The surface that the binder covered on this AraC family transcriptional regulator from Chloroflexota was formed by helices, strands and loops, with aromatic and aliphatic side chains lying among charged ones. The binder, a 64-residue protein of three helices, laid its first helix across this patch and reached the bordering loops with its third. No binding measurements enter this account, and every structure and outcome is a prediction.

Target sequence: MEPRIESKHAFTVAGKLYHGNNENQEVAQLWGGAGSWMEQIQAIAEPEAAYGVMGNIDMDSGVFDYLAGLAVVEDAPTPEGLDRWSIPAQTYAVFTCTLPTLMQAFHSAYETWLPQSGYRRAGGPEFELYGPAFDPNDPGSQMEIWIPVQAG

Starting binder: MSLWEMLVAAITLRQIYRIKYENGIPKDDPELSVMLDEIIEKEYTAEDMYEVFQEFLKKLKRRR

Here is the predicted structure of the unmutated complex.
């Protein structure tokens, strides 16, 4: 599985944040409730794509942050009860996949491509991108994973 | 399995790879490589992946 390398300007995602270890599949619950939080931010959002942003992993406990959200205008206020995550400008390895192949995409990225690529993982969050072609009811619809990388 | 269950299982696998990578654990590690190969081959459910993740953390902590 060959990624493309893409630089992305800093951007902000707003939506619902989960902090924990996903013991009760809480990340799926964020997406299951997406109709509510998407409606709350539609006026400030770029609605053509949704993001699942993951980072701040505690390497001992496996506790992490995950934000299900939309990209928003940087200066717009975030509605009460929602959270935001400002993602720095970064270079990414971008892998195209589907939900049924998402596990294989992470495996390929970390175990096959990254060790042989001449890149290493950069700091910062990684994310799934659910673009206009994505349909959560169509297992063949395309999505992407974006992994921050740097030379070396 | 629903598409949301596929997402949850994949996110759990991502956690394992992230922690493995950040701890500098080599690709051919004799204990963890076998575990990861089994995960990919068996198509574990979201619930099974949480249990696998807890086992991974226990193995990692024993190395410290």
């Amino acid at each position: 599985m060959e990624p493309r390398i893409e630089s992305k300007h800093a951007f902000t995602v707003a939506g619902k944040l989960y902090h924990g270890n996903n013991e009760n599949q809480e990340v799926a619950q964020l997406w299951g409730g997406a109709g509510s939080w998407m409606e709350q931010i539609q006026a400030i959002a770029e609605p053509e794509a949704a993001y699942g942003v993951m980072g701040n992993i505690d390497m001992d406990s496996g506790v992490f942050d995950y934000l299900a959200g939309l990209a928003v205008v940087e200066d717009a206020p975030t509605p009460e009860g929602l959270d935001r995550w400002s993602i720095p400008a970064q270079t990414y390895a971008v892998f195209t996949c589907t939900l049924p192949t998402l596990m294989q995409a992470f495996h390929s990225a970390y175990e096959t491509w990254l060790p042989q690529s001449g890149y290493r993982r950069a700091g910062g969050p990684e994310f799934e991108l659910y673009g206009p072609a994505f349909d959560p009811n169509d297992p063949g619809s395309q999505m992407e994973i974006w992994i921050p990388v740097q030379a070396g | 399995m629903s598409l949301w269950e596929m997402l949850v299982a994949a996110i759990t696998l991502r956690q394992i790879y992230r922690i493995k990578y950040e701890n500098g654990i080599p690709k051919d590690d004799p204990e963890l490589s076998v575990m990861l190969d089994e995960i990919i081959e068996k198509e574990y459910t979201a619930e099974d992946m949480y249990e696998v993740f807890q086992e991974f953390l226990k193995k990692l902590k024993r190395r410290r």

Each trial added mutations to the current lead, initially the starting binder. Mutations came in pairs, so their separate effects could only be inferred.

In trial 1, the predicted verdict on K20H+L57E was much weaker binding. No reliable bound arrangement emerged. The binder's Lys20 had formed a salt bridge with target Glu111, which a shorter, mostly neutral histidine would struggle to keep. Glutamate at 57 may also have been repelled by target Asp60, which the leucine had only grazed.

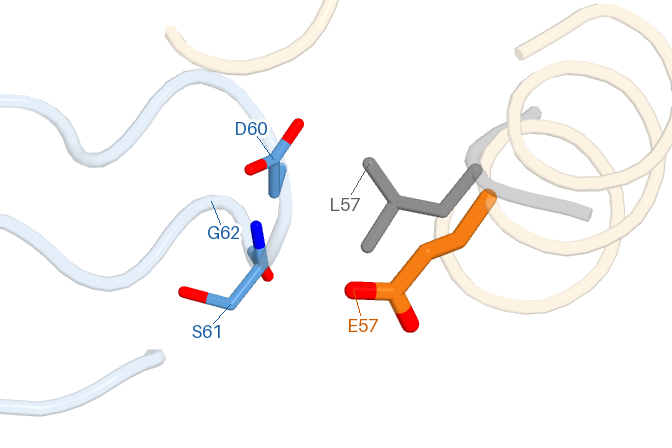
L57E beside target Asp60, Ser61 and Gly62, with the old side chain gray, the new one orange and target residues blue. In every panel, a dashed line is a polar contact in that particular model; the text follows the consensus of the predictions, so the two can differ.

The affinity of E22G+L57F, in trial 2, was estimated to be far below that of the current lead. This variant could not be placed with confidence either. Glycine removed the side chain that had rested on target Met59 and may have loosened the first helix, while phenylalanine added bulk beside the target's Asp60 loop.

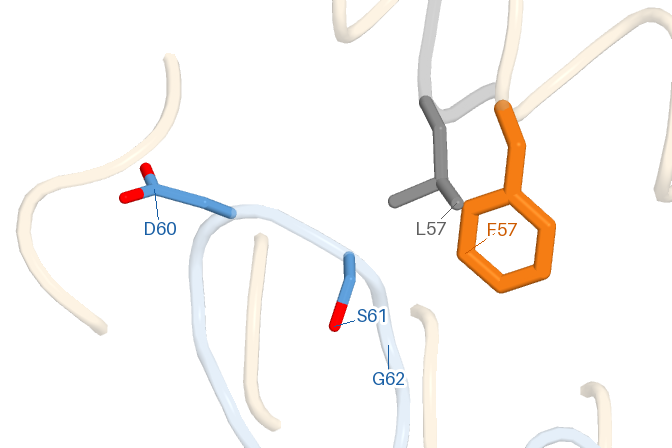
L57F near target Asp60, Ser61 and Gly62.

K27E+L57Y appeared detrimental to predicted binding in trial 3. The binder's Tyr57 made hydrogen bonds to the backbone of target Asp60 and Ser61. Its Glu27, however, gave up the lysine's backbone hydrogen bond to target Glu111 and lay against Pro115 instead, perhaps displaced by the like charge.

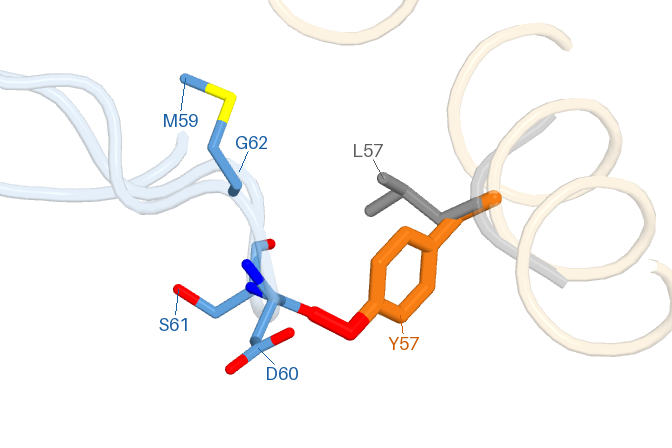
L57Y with target Met59, Asp60, Ser61 and Gly62.

In trial 4, K27P+F53Y greatly enhanced predicted affinity and became the current lead. The binder's Pro27 kept contact with target Glu111 without the hydrogen bond, and may have stiffened its own loop. Its Tyr53 still lay on target Gly62 but now bonded to that backbone, as binder Gln15 ceased to do.

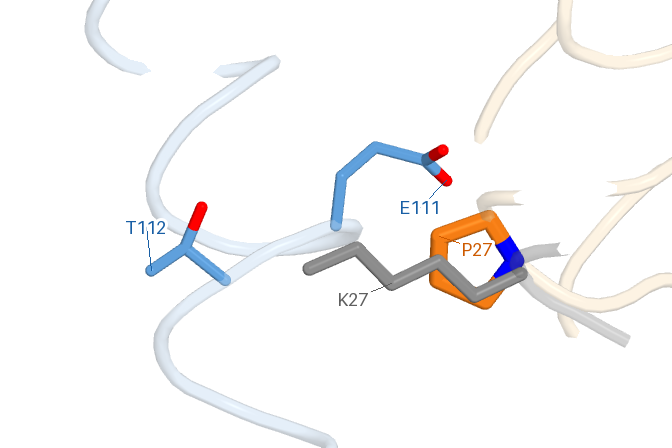
K27P beside target Glu111 and Thr112.

Trial 5 evaluated E5L+A10E, which was predicted to bind more weakly than the current lead. Position 5 hardly reached the target in either form. The binder's Ala10 had fitted against target Leu102, Met103 and Phe106, whereas glutamate retained only Met103, suggesting that this nonpolar niche had little room for a larger, charged group.

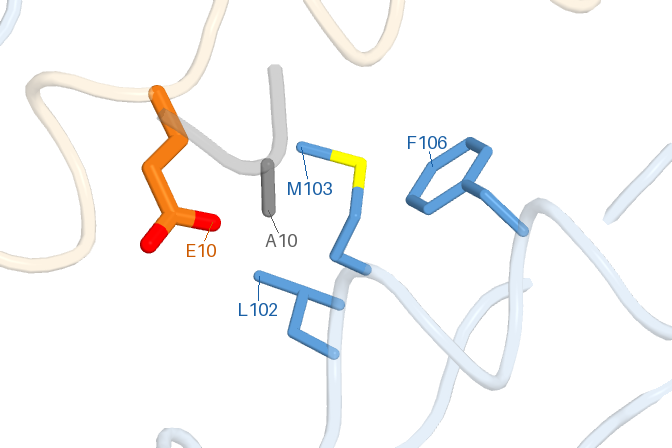
A10E with target Leu102, Met103 and Phe106.

The expected effect of I19A+K61V, in trial 6, was much weaker binding. The model found no dependable placement. The binder's Ile19 had covered target Ile57 and Met59, a hydrophobic pair that alanine was probably too short to shield. Valine also replaced a lysine that had lain against the target's acidic Asp60.

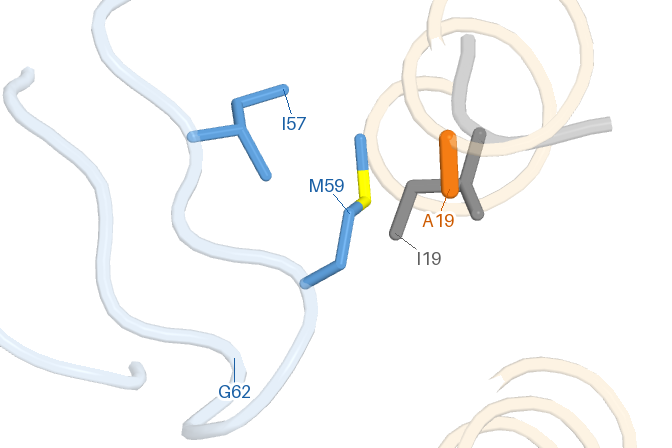
I19A near target Ile57, Met59 and Gly62.

For I11V+Q15I, in trial 7, the computed verdict was that binding worsened. The binder's shorter Val11 lost target Met54 and Tyr66, kept Phe64 and picked up Val27. Its Ile15 added contacts with target Met54 and Gly62, but these apparently did not compensate, and the branched side chain may itself have fitted poorly.

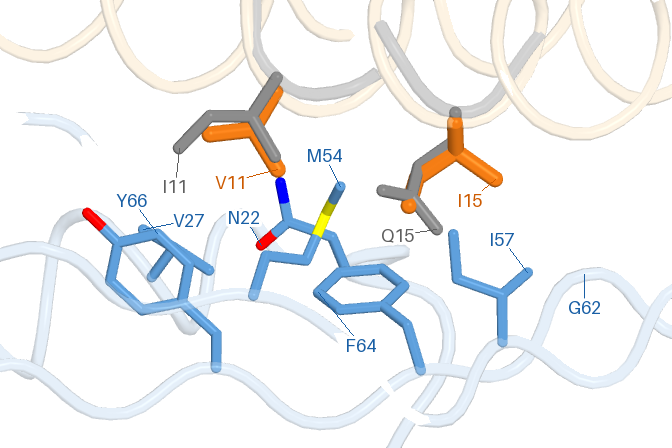
I11V and Q15I among target Val27, Met54, Ile57, Gly62, Phe64 and Tyr66.

In trial 8, the estimated affinity of R14Y+Q15I was lower than the current lead's. The binder's Tyr14 spread onto target Ile57 and Tyr110 but could not keep the arginine's salt bridge to Glu126. Its Ile15 touched the same residues as the glutamine had. Isoleucine at 15 had now accompanied a decline twice, though never alone.

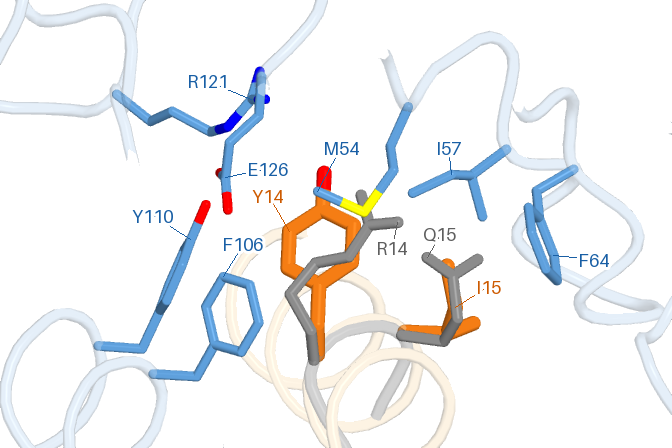
R14Y and Q15I with target Met54, Ile57, Phe64, Phe106, Tyr110 and Glu126.

Q15M+Y53F appeared inconsequential for predicted binding in trial 9, and the current lead was retained. The binder's Phe53 gave up the hydrogen bond to target Gly62, while its flexible Met15 extended onto target Met54 and Gly62. Either the changes offset each other, or that bond had contributed little in trial 4.

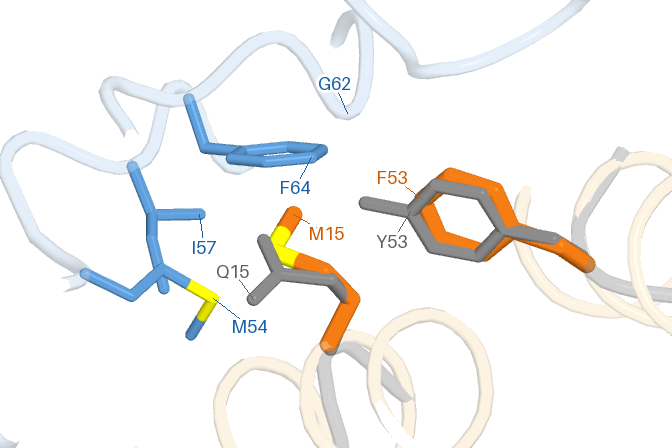
Q15M and Y53F with target Met54, Ile57, Gly62 and Phe64.

I11R+Y53V sharply reduced predicted affinity in trial 10. The binder's Arg11 formed a salt bridge with target Glu128 and hydrogen bonds with Tyr66 and Tyr130, but left Met54 and Phe64. Its Val53 had no lasting hold on the target. The new polar bonds probably could not repay the lost packing and the cost of burying a charge.

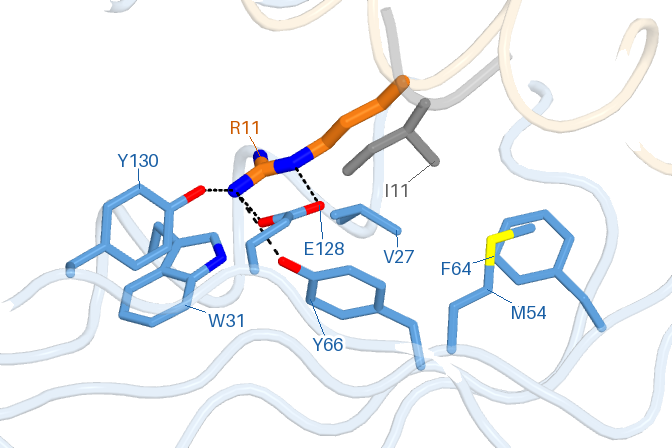
I11R among target Val27, Met54, Phe64, Tyr66, Glu128 and Tyr130.

Trial 11 evaluated L7N+L13Q, a binder expected to bind far more weakly than the current lead. Its Asn7 stayed against target Leu99 and bonded to Tyr130, and its Gln13 stayed against target Met103. The partners thus survived, but amides were presumably poor substitutes for leucines on such oily side chains.

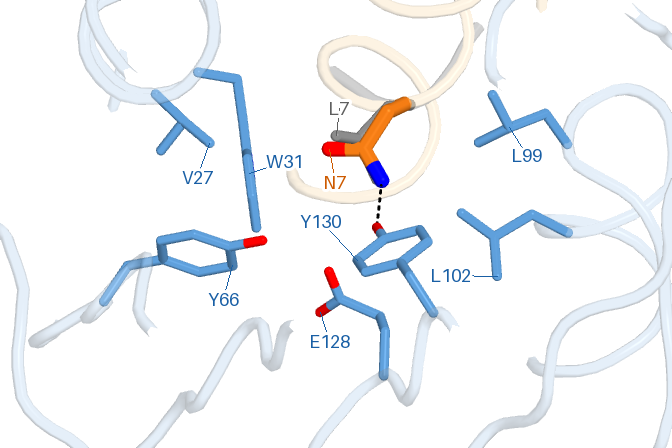
L7N with target Trp31, Leu99, Leu102 and Tyr130.

In trial 12, the modelled effect of L7K+Y50R was a large loss of binding. The binder's Arg50 traded the tyrosine's contact with target Asn21 for a salt bridge to Glu23, and its Lys7 lay against target Leu99 and Pro100. The whole binder shifted, and its Leu3 left target Leu99, again suggesting that position 7 needed a nonpolar residue.

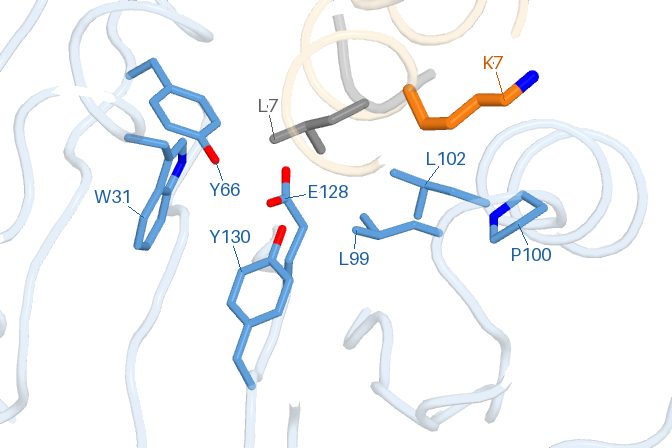
L7K with target Trp31, Leu99, Pro100 and Glu128.

The predicted verdict on V8L+E22M, in trial 13, was much weaker binding. The binder's Leu8 kept target Gln25 and Ala28 and added Val27, while its Met22 remained on target Met59. These contacts did not explain the loss, although crowding at position 8 was possible.

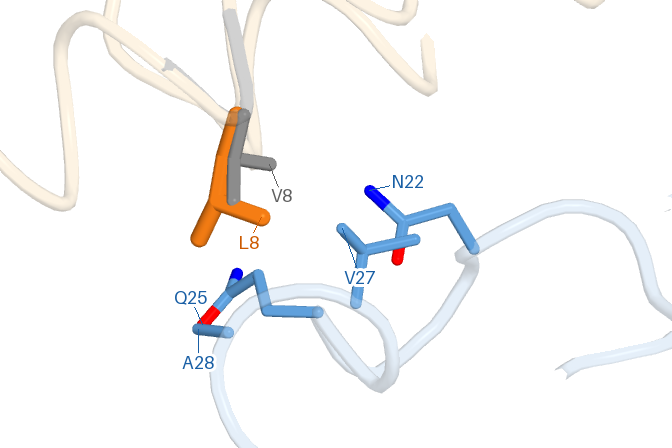
V8L beside target Asn22, Gln25, Val27 and Ala28.

The affinity of Q15H+K61R, in trial 14, was estimated to fall below the current lead's. The binder's His15 and Arg61 bonded to the backbone of target Gly62 and Asp60, respectively. Meanwhile binder Ile11 lost target Phe64 and binder Ile19 lost target Ile57, so the histidine ring may have unsettled its neighbours along the helix.

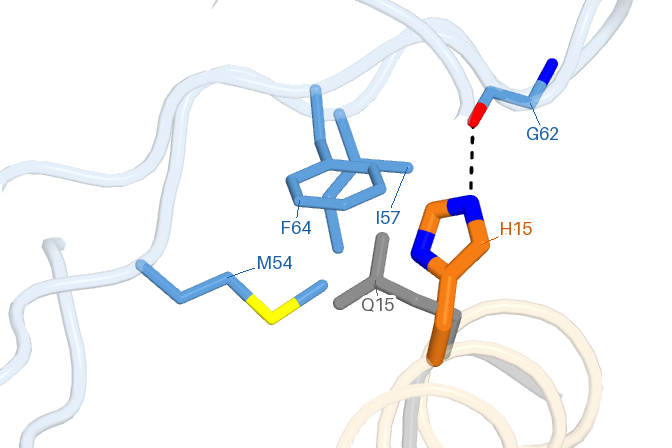
Q15H with target Met54, Ile57, Gly62 and Phe64.

L3Y+R18N appeared strongly detrimental to predicted binding in trial 15. The binder's Leu3 had nestled among target Leu99, Pro100, Asn137 and Pro139, of which tyrosine kept only Leu99. Its Asn18 replaced a close approach of like charges with a hydrogen bond to target Arg121, but no longer reached Ile57 or Tyr110. Both positions thus lost packing, which probably outweighed any electrostatic relief.

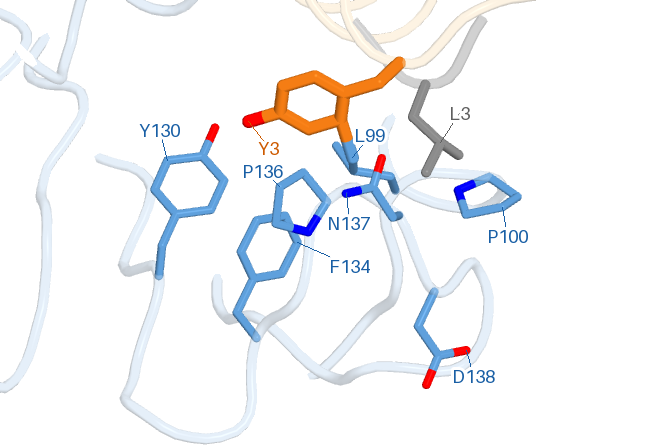
L3Y near target Leu99, Pro100, Pro136 and Asn137.

In trial 16, A10Y+E22D greatly reduced predicted affinity. Like the earlier glutamate, the binder's Tyr10 touched target Met103 but lost Leu102 and Phe106, consistent with a niche sized for a small residue. Its shortened Asp22 fell out of regular contact with target Met59.

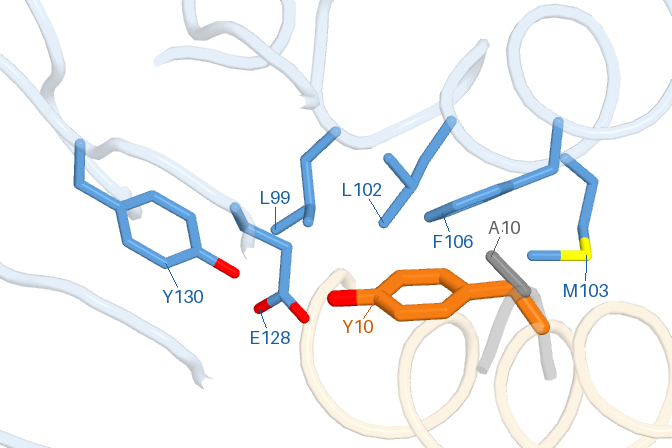
A10Y with target Leu102, Met103 and Phe106.

Trial 17 evaluated R14G+Y50F, which was predicted to bind more strongly and became the current lead. The binder's Phe50 shed the hydrogen bond to target Asn21 but lay along Asn21, Asn22 and Glu23. Its Gly14 surrendered the salt bridge to target Glu126 and scarcely met the surface. That bridge was therefore dispensable here, and removing a bulky side chain may have let the helix settle.

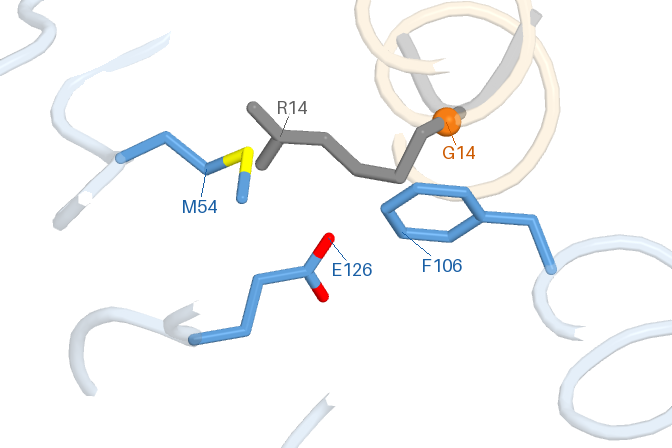
R14G with target Met54, Phe106 and Glu126.

In trial 18, the predicted effect of I19L+L36F was stronger binding, and this pair too was carried forward. The binder's Leu19 preserved the contacts with target Ile57 and Met59. On its second helix, Leu36 had made no persistent contact, whereas phenylalanine reached target Met103, Gln104 and His107. This added surface was a plausible source of the gain, although leucine also suits a helix better than isoleucine.

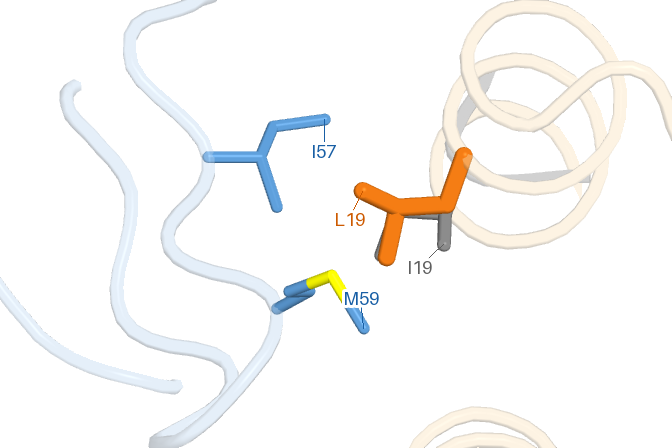
I19L against target Ile57 and Met59.

In trial 19, the computed verdict on R18Q+L60W was that binding worsened. The binder's Trp60 touched target Met59, as leucine had. Its Gln18 bonded to target Arg121 but lost Tyr110 and the backbone hydrogen bond to Gly124, and binder Tyr17 lost its bond to target His107. As with asparagine, a shorter side chain at 18 seemed to sacrifice useful reach.

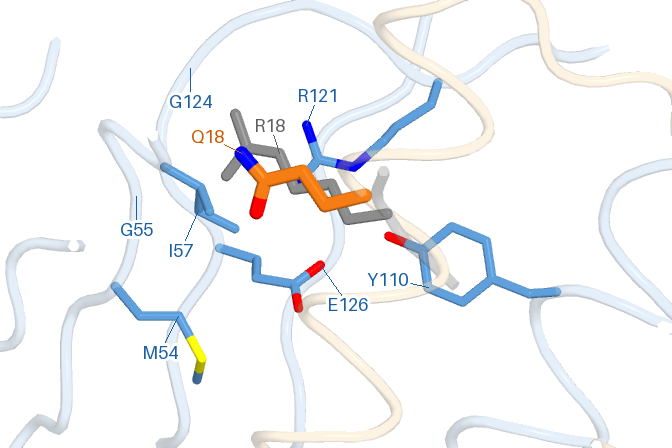
R18Q with target Ile57, Tyr110, Arg121 and Gly124.

The best design overall was that of trial 18, carrying R14G+I19L+K27P+L36F+Y50F+F53Y. Its interface was modelled with confidence, and it was predicted to bind far better than the starting binder.

Final binder: MSLWEMLVAAITLGQIYRLKYENGIPPDDPELSVMFDEIIEKEYTAEDMFEVYQEFLKKLKRRR

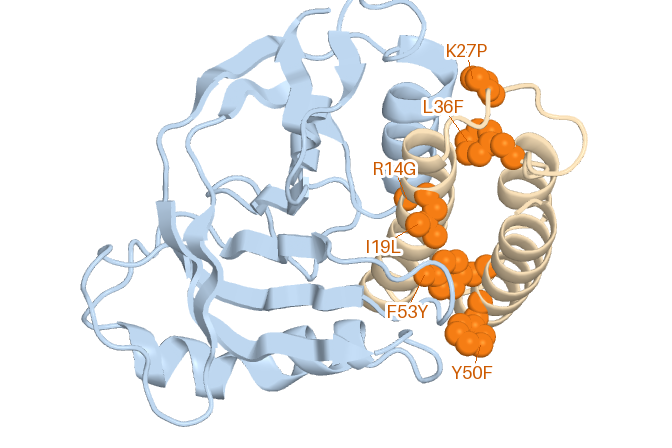
The final complex, with the target pale blue, the binder pale orange and the side chains that differ from the start shown as orange spheres.

For this target, the predictions favored a closely fitted, largely nonpolar first helix. That meant leucines at binder positions 3 and 7 against target Leu99, a small residue at 10 by Leu102 and Met103, isoleucine at 11 on Met54 and Tyr66, and a sizeable aliphatic residue at 19 over Ile57 and Met59. Glutamine or methionine suited position 15, glycine was accepted at 14, and the long arginine was preferred at 18 despite nearby target Arg121. The binder's Trp4, Tyr17 and Tyr21 made broad contacts but were never varied, and its Lys20 paired with target Glu111.

Around this core, the favored designs had proline at 27 and aromatic rings at 36, 50 and 53, facing target Met103, Asn21 and Gly62, respectively. With the caution that no mutation was tested alone, the predictions argued against polar or charged groups at 7 and 11, bulk at 10, shortening at 18 and 19, and replacing the binder's Glu22 or Leu57. New hydrogen bonds and salt bridges were seldom favored when they came at the expense of hydrophobic fit.